Changing a minibinder against a bacterial OB-fold protein

A histidine just past the end of an exposed strand is the landmark of this site on the target, a bacterial OB-fold domain-containing protein. Beside it lie a small hydrophobic loop and a sheet rich in aromatic residues. The binder is a 71-residue miniprotein. Nothing here has been tested at the bench, so all structures and effects on binding are a model's predictions.

Target: MTSKLYRPENWSASPLESDSAQLVGGRCARCGNVYFPRSNVCPGCGSREPMAQVLLSRVGKLYSYSVIHVGAPGFKAPYAVGYVDLPDGPRVFGHVDGWEDGPIPLDSSVDIYAGPIGKDREGEELISVRFRPLPSGQVSRGGT

Starting binder: MKRIKITKEEIEKLPESARSMVEAFVKKGGYAEYYGRENNINAFDLIIEMLKIQAEYDPEAFEEFLEEVKQ

Co-folded model of the target and the binder:
Amino acid sequence: MTSKLYRPENWSASPLESDSAQLVGGRCARCGNVYFPRSNVCPGCGSREPMAQVLLSRVGKLYSYSVIHVGAPGFKAPYAVGYVDLPDGPRVFGHVDGWEDGPIPLDSSVDIYAGPIGKDREGEELISVRFRPLPSGQVSRGGT
Amino acid sequence: MKRIKITKEEIEKLPESARSMVEAFVKKGGYAEYYGRENNINAFDLIIEMLKIQAEYDPEAFEEFLEEVKQ
């Protein structure tokens, strides 16, 4: 075992074992807004009712990102982190692929998947949310 | 793209828990190259979110990171 998943409760199934894993958000029963991650208290209205689980889109739009030139031990700089807007409503934080080849246009479509973000001091790989830019002509496609 | 300049004034506006993390980042020579809207200040949010994940994942290593810069 050389990998450790960050916040496994945020996934519909372990992405280490399934290609079909999706992020799981929560819909507030009172205000109807969708949030990620799920929480015990609605950030918008304060409801303490349990949130309904919502499977989130595997594609979103890159809102912003930064290339970071320092990290704690195990997080080798440089790396990119960003926010992605999901059509479901939430803005999700994660690490960003593809920045080394030049600036990524904002609002680019990205895939959301689980991938490595660092290692602990024992060399165990840390797995969390990553964003991979899609080719610019590859937005929503019907068929197959 | 703009390189984010983290000033003492902006650090002082942060919540206390985030302040020490950002101070350590800066003392280690950290900087960020931000790609966002000009009127958007969430470049600090990206740094803070990243540091929180690192701190949560390996708290012992992150405490060493903080102590090295407090010295």

The binder's second strand pairs with target residues Y65 and V67, leading up to that histidine, H69. Its third helix lies across the target sheet, while its second and fourth helices flank the target loop from V70 to P73. Each mutant is compared with the working design, the best so far.

Q: What does E33L do in the binder's pairing strand?

A: It is predicted to be neutral and is not kept. E33 hydrogen-bonds to and rests against target H69, whereas leucine keeps only the backbone hydrogen bond with target V67. Strand pairing seems to matter more here than the glutamate side chain.

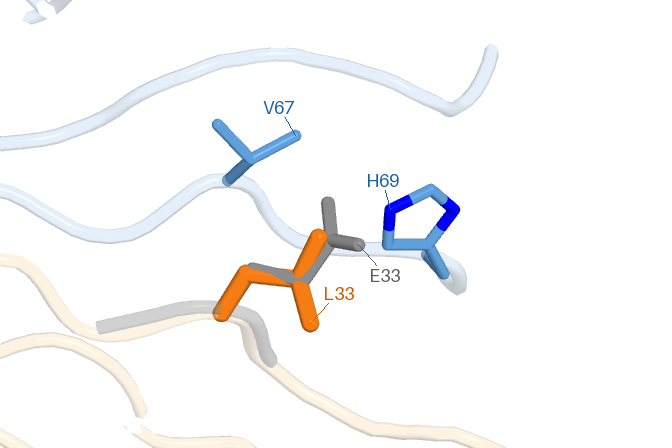
E33L beside target V67 and H69, with the old side chain gray, the new one orange and target residues blue. Throughout, dashed lines are the polar contacts of just the one model drawn; the discussion ignores those that don't recur across predictions.

Q: How does Y35F fare, further along that strand?

A: Predicted affinity is about the same, so Y35 stays. Either ring lies against target Y65 and P103, and the backbone pairs with Y65 in both cases. The tyrosine hydroxyl appears dispensable.

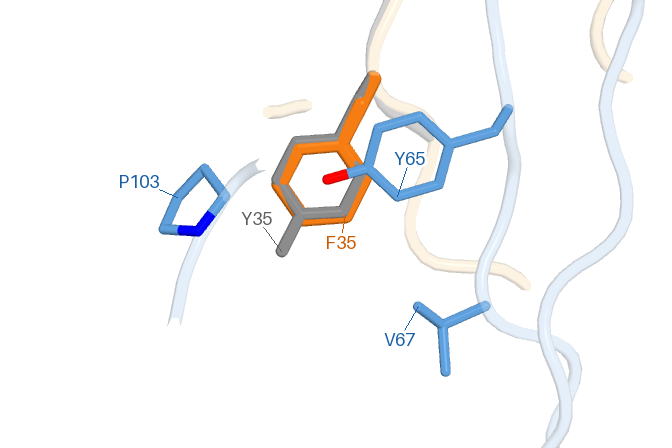
Y35F with target Y65, V67 and P103.

Q: What about Y34Q, between those positions?

A: The calculation shows no clear preference, and the change is dropped. Tyrosine leans on target S64, while glutamine hydrogen-bonds to target S66. Elsewhere, binder E64 gains a salt bridge with target R121, but binder R37 loses its bond to the target Y63 backbone. The gains and losses may cancel.

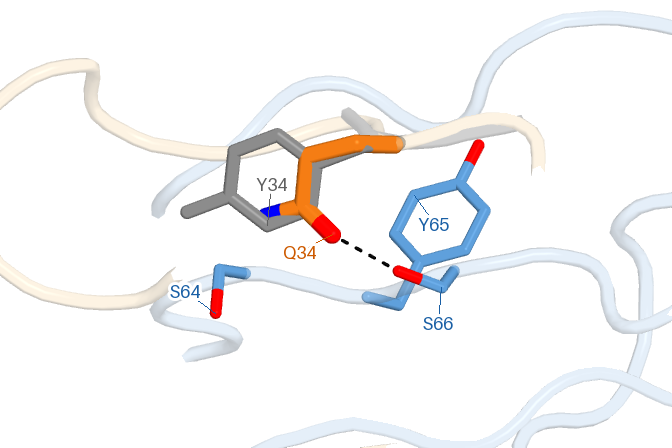
Y34Q with target S64, Y65 and S66.

Q: What follows from E33A+E56A?

A: The pair is predicted to be neutral and is not adopted. Position 33 again keeps only its backbone bond. In the third helix, A56 gives up the glutamate's hydrogen bond to target Y6 and salt bridge with target R7. Binder Y57 picks up backbone bonds to target Y6 and I127, which may compensate.

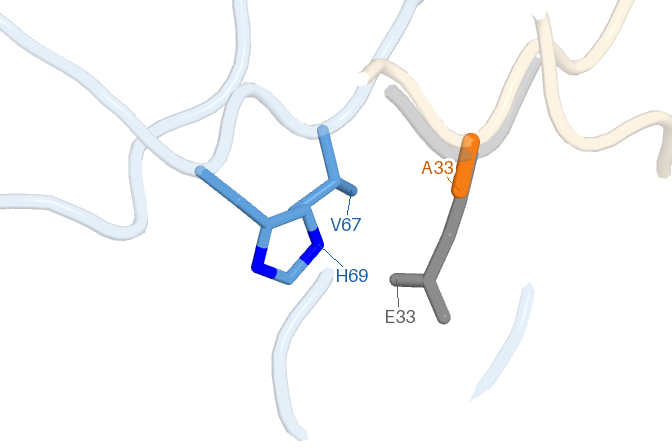
E33A with target V67 and H69.

Q: How does M50K+Y57F affect the third helix?

A: This mutant is a poorer predicted binder and is discarded. M50 sits against target I68, Y79 and V81; lysine leaves I68 and V81, reaching target F75 and hydrogen-bonding to H95. F57 keeps the tyrosine's contacts with target K4, D120 and L126 and adds F75 and K119. Binder Q54 loses its hydrogen bonds to target A72 and Y79. A charge in hydrophobic surroundings is a plausible cost, though neither change is tested alone.

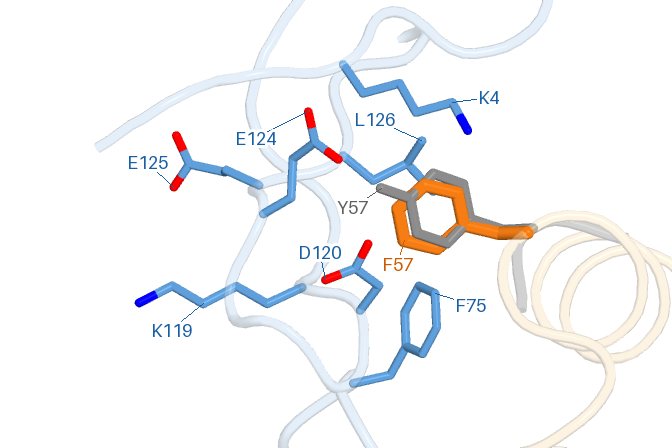
Y57F with target K4, F75, K119, D120 and L126.

Q: And D45V+Q54L, in the same helix?

A: Predicted affinity decreases, so neither is kept. Valine touches target Y83 just as aspartate does. Leucine still meets target F75 but cannot make glutamine's hydrogen bonds to Y79 and the A72 backbone. Binder F62 and F65 also lose contacts with the target loop. This suggests that Q54 helps anchor the loop, although D45V could share the blame.

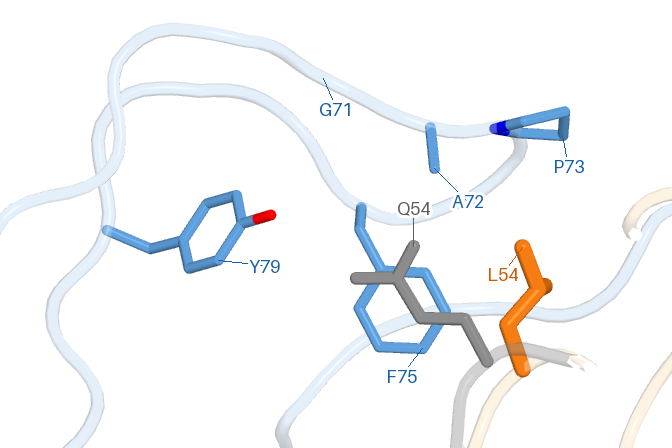
Q54L with target G71, A72, P73, F75 and Y79.

Q: What happens with M50A?

A: Predicted affinity increases, and this becomes the working design. Alanine touches only target V81, giving up methionine's contacts with I68 and Y79, while binder E64 forms a salt bridge with target R121. Losing contacts does not itself explain a gain. Perhaps a short side chain lets the helix settle better on the sheet.

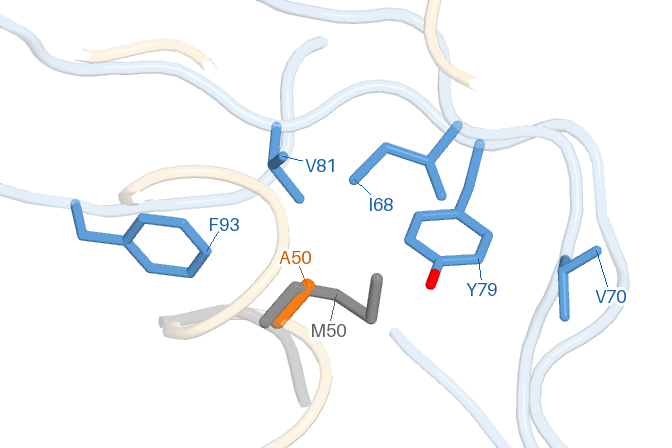
M50A with target I68, Y79 and V81.

Q: What is the effect of Y57R+E64G?

A: The calculation disfavors it, and the working design stands. Arginine keeps the ring's contacts with target F75 and L126, leaves K4, reaches K119 and D120, and bonds to the G118 backbone. Glycine removes the fourth helix's salt bridge with target R121. A positive charge near target lysines could be costly, as could a helix-weakening glycine; the pair cannot tell us which.

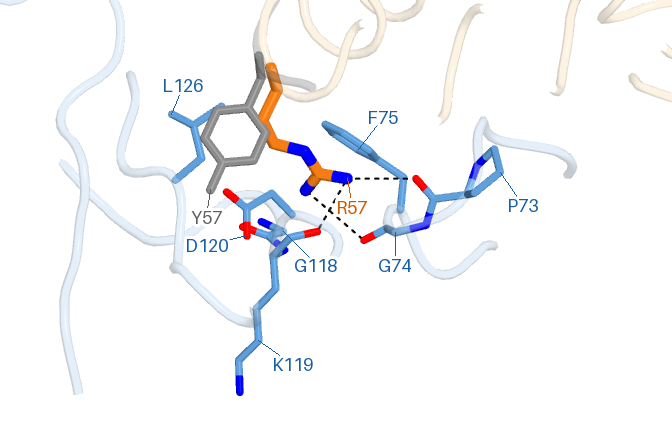
Y57R with target F75, G118, K119, D120 and L126.

Q: How does Y34H+Y57F compare?

A: It is a better predicted binder, and both changes are carried forward. In place of tyrosine's contact with target S64, histidine hydrogen-bonds to target S66 and the Y65 backbone. F57 meets target K4, F75 and L126 as tyrosine does, and binder I47 now reaches target I68. The new bonds along the strand are an attractive explanation, but the credit belongs to the pair.

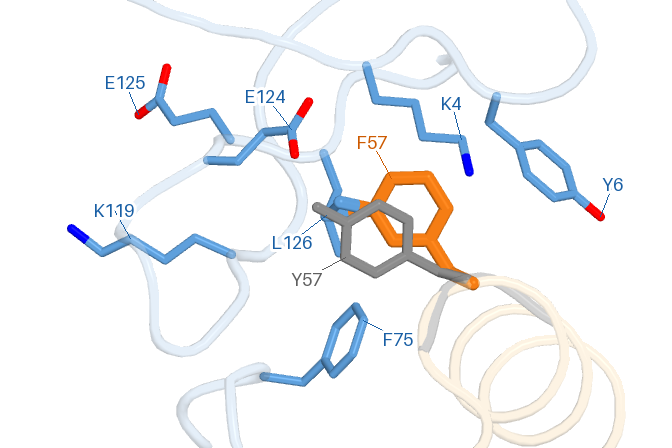
Y57F with target K4, Y6, F75 and L126.

Q: What comes of I53E+F65I?

A: Predicted affinity hardly moves, and neither is retained. Position 53 keeps target Y6 but trades F93 for contact with I117 and hydrogen bonds to H95 and S128. Isoleucine at 65 loses the ring's hold on target V70, G71 and A72. The new polar contacts, including a salt bridge from binder D58 to target R121, may offset that loss.

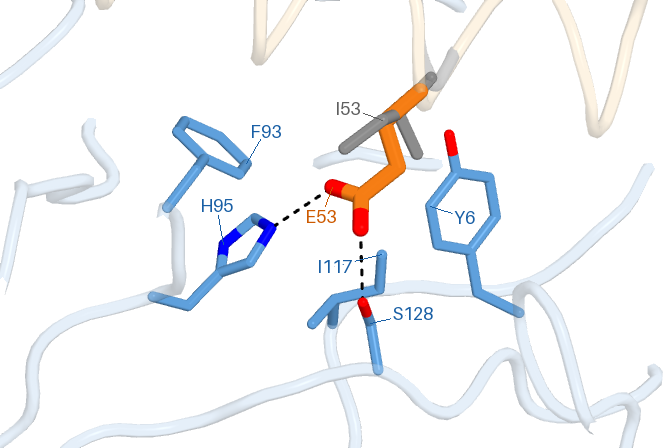
I53E with target Y6, F93, H95, I117 and S128.

Q: What does E33Y+A43M do?

A: It is predicted to be deleterious and is set aside. Tyrosine keeps the backbone bond to target V67 and rests on H69 without hydrogen-bonding to it. In the third helix, methionine only grazes target S66, like alanine before it. Earlier mutants tolerate losing the H69 bond, so the contacts do not explain this result; added bulk is one possibility.

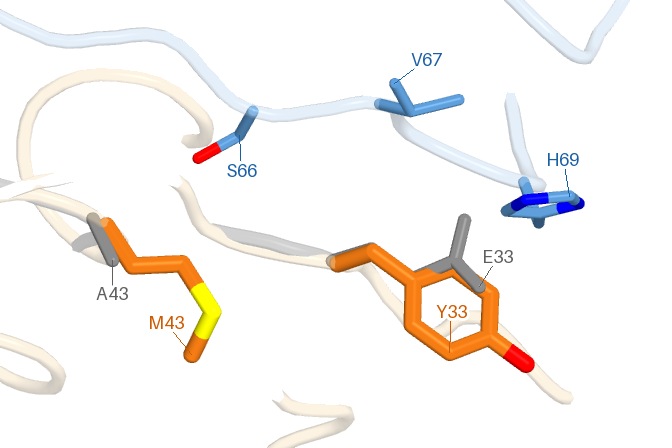
E33Y+A43M with target S66, V67 and H69.

Q: What if the strand takes H34F?

A: Predicted affinity falls, so H34 stays. Phenylalanine returns to target S64, losing the hydrogen bonds to S66 and the Y65 backbone, and binder I47 parts from target I68. This single change supports a role for histidine's polar ring. Glutamine's earlier neutral result suggests that a bond to S66 alone is not enough.

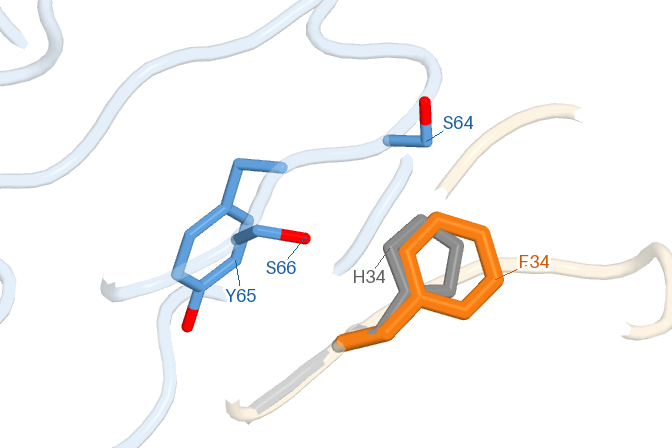
H34F with target S64, Y65 and S66.

Q: How does R37N fare, in the loop after the strand?

A: It is predicted to be neutral, and arginine remains. R37 forms a salt bridge with target D107, bonds to the Y63 backbone and lies against Y63 and L106. Asparagine merely brushes those last two residues. Polar contacts at an interface's edge compete with water, which may be why these count for little.

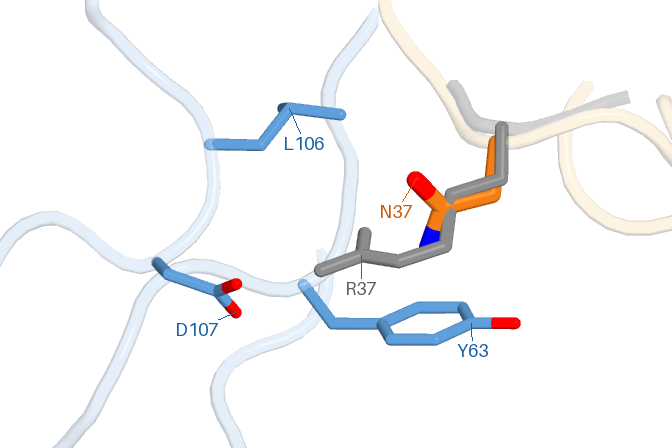
R37N with target Y63, L106 and D107.

Q: What is the result of F25H+E33M?

A: This is a much poorer predicted binder and is rejected. In the second helix, F25 covers target I68 and V70, but histidine reaches only V70. Binder I47 also loses I68. Methionine keeps just the backbone bond to target V67, as leucine and alanine do without apparent penalty. Suspicion therefore falls on the more polar ring at 25, though it is not isolated.

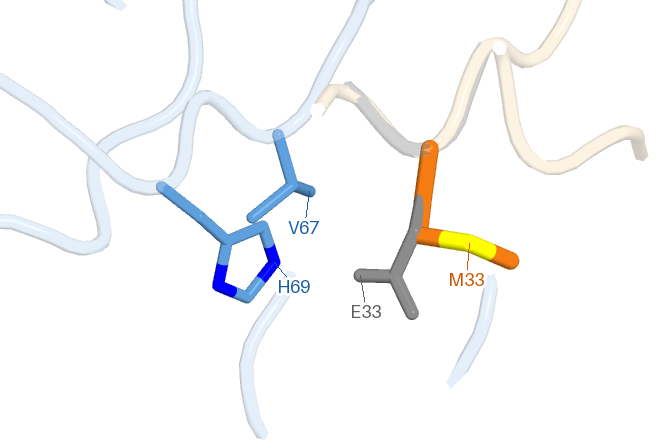
E33M with target V67 and H69.

Q: How does N42E+F65W perform?

A: The calculation favors it, making it the working design. At the start of the third helix, glutamate preserves asparagine's contact with target Y83 and hydrogen bond to S64, and extends to Y63. Tryptophan covers target V70, G71 and A72 and adds P73, which binder A61 gives up. Both larger side chains span more of the target, so either or both may contribute.

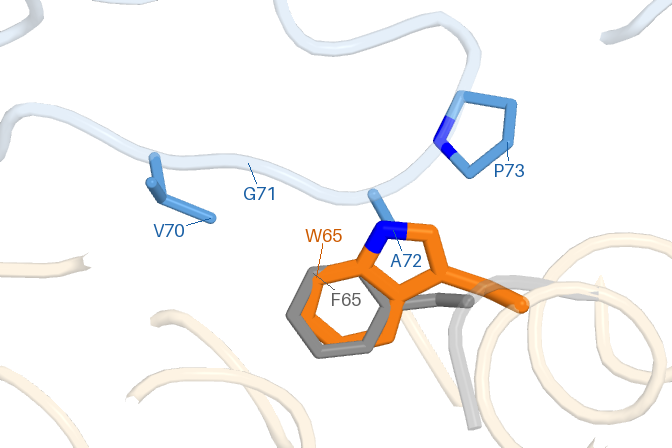
F65W with target V70, G71, A72 and P73.

Q: What about shortening a side chain with E64D?

A: There is no clear change in predicted affinity, and E64 is kept. Aspartate falls short of a salt bridge with target R121, but binder D58 forms one instead. That arginine seems able to use either acidic partner.

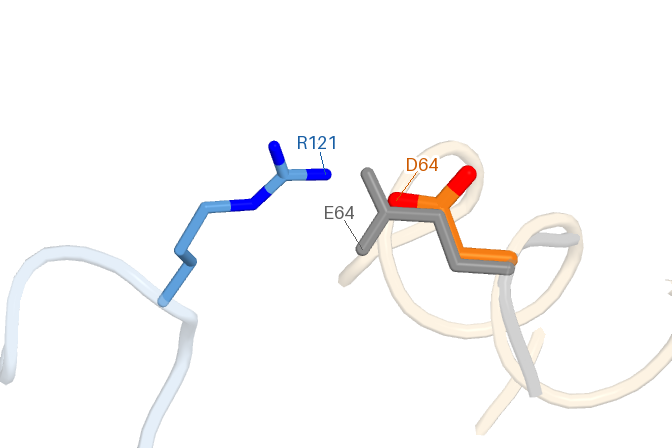
E64D with target R121.

Q: What does G30W do in the loop before the pairing strand?

A: Predicted affinity decreases sharply, and glycine stays. Tryptophan presses against target V70, which glycine scarcely reaches. However, binder K28 loses V70, F25 loses target I68, and Y31 loses its side-chain hydrogen bond to target H69. The large ring probably displaces its neighbors, or the turn may need glycine's backbone freedom.

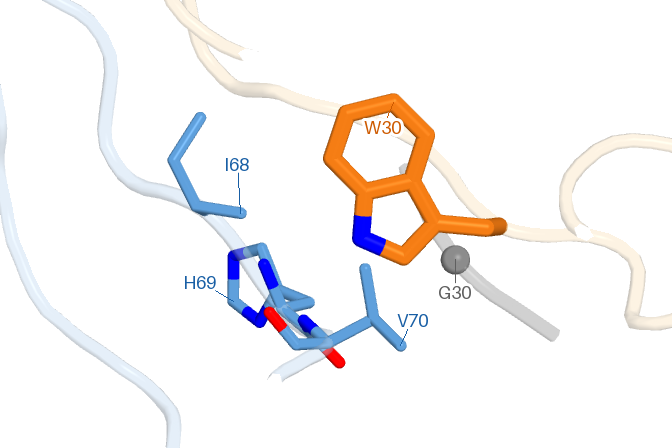
G30W with target I68, H69 and V70.

The best design overall carries Y34H+N42E+M50A+Y57F+F65W. It is a far better predicted binder than the starting design, and its interface is modelled with confidence.

Final binder: MKRIKITKEEIEKLPESARSMVEAFVKKGGYAEHYGRENNIEAFDLIIEALKIQAEFDPEAFEEWLEEVKQ

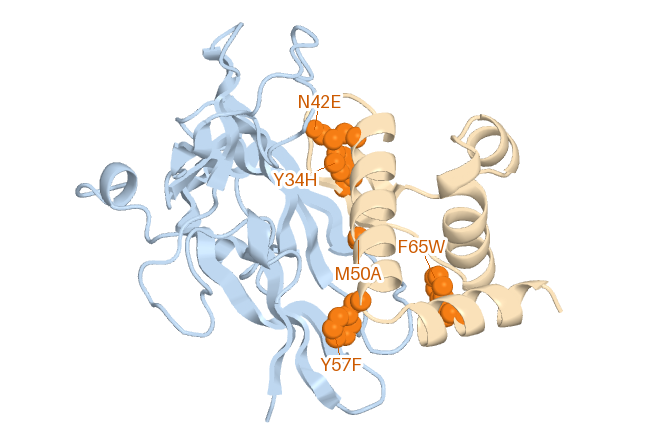
The final complex, with the target pale blue, the binder pale orange and the side chains that differ from the start as orange spheres.

For this target, the predictions favor a binder strand whose backbone pairs with target Y65, V67 and H69 through binder positions 35, 33 and 31. Histidine suits position 34, where it bonds to the target strand, and either tyrosine or phenylalanine serves at 35. Around target I68 and V70, they favor keeping a hydrophobic ring at binder 25 and glycine at 30.

Over the sheet, the best model has binder L46, never varied, against target Y65, V81, Y83 and F93. The calculations prefer a small side chain at binder 50, and the best design keeps a hydrogen-bonding glutamine at 54 and an aromatic ring at 57. Glutamate at 42 and tryptophan at 65 are favored as a pair. The charged side chains at binder 33, 37 and 56 look replaceable.

The predictions argue against bulk at binder 30 and a purely nonpolar ring at 34. Less certainly, because these changes come in pairs, they warn against a polar ring at 25, positive charge at 50 or 57, leucine at 54, glycine at 64, and enlarging 33 and 43 together.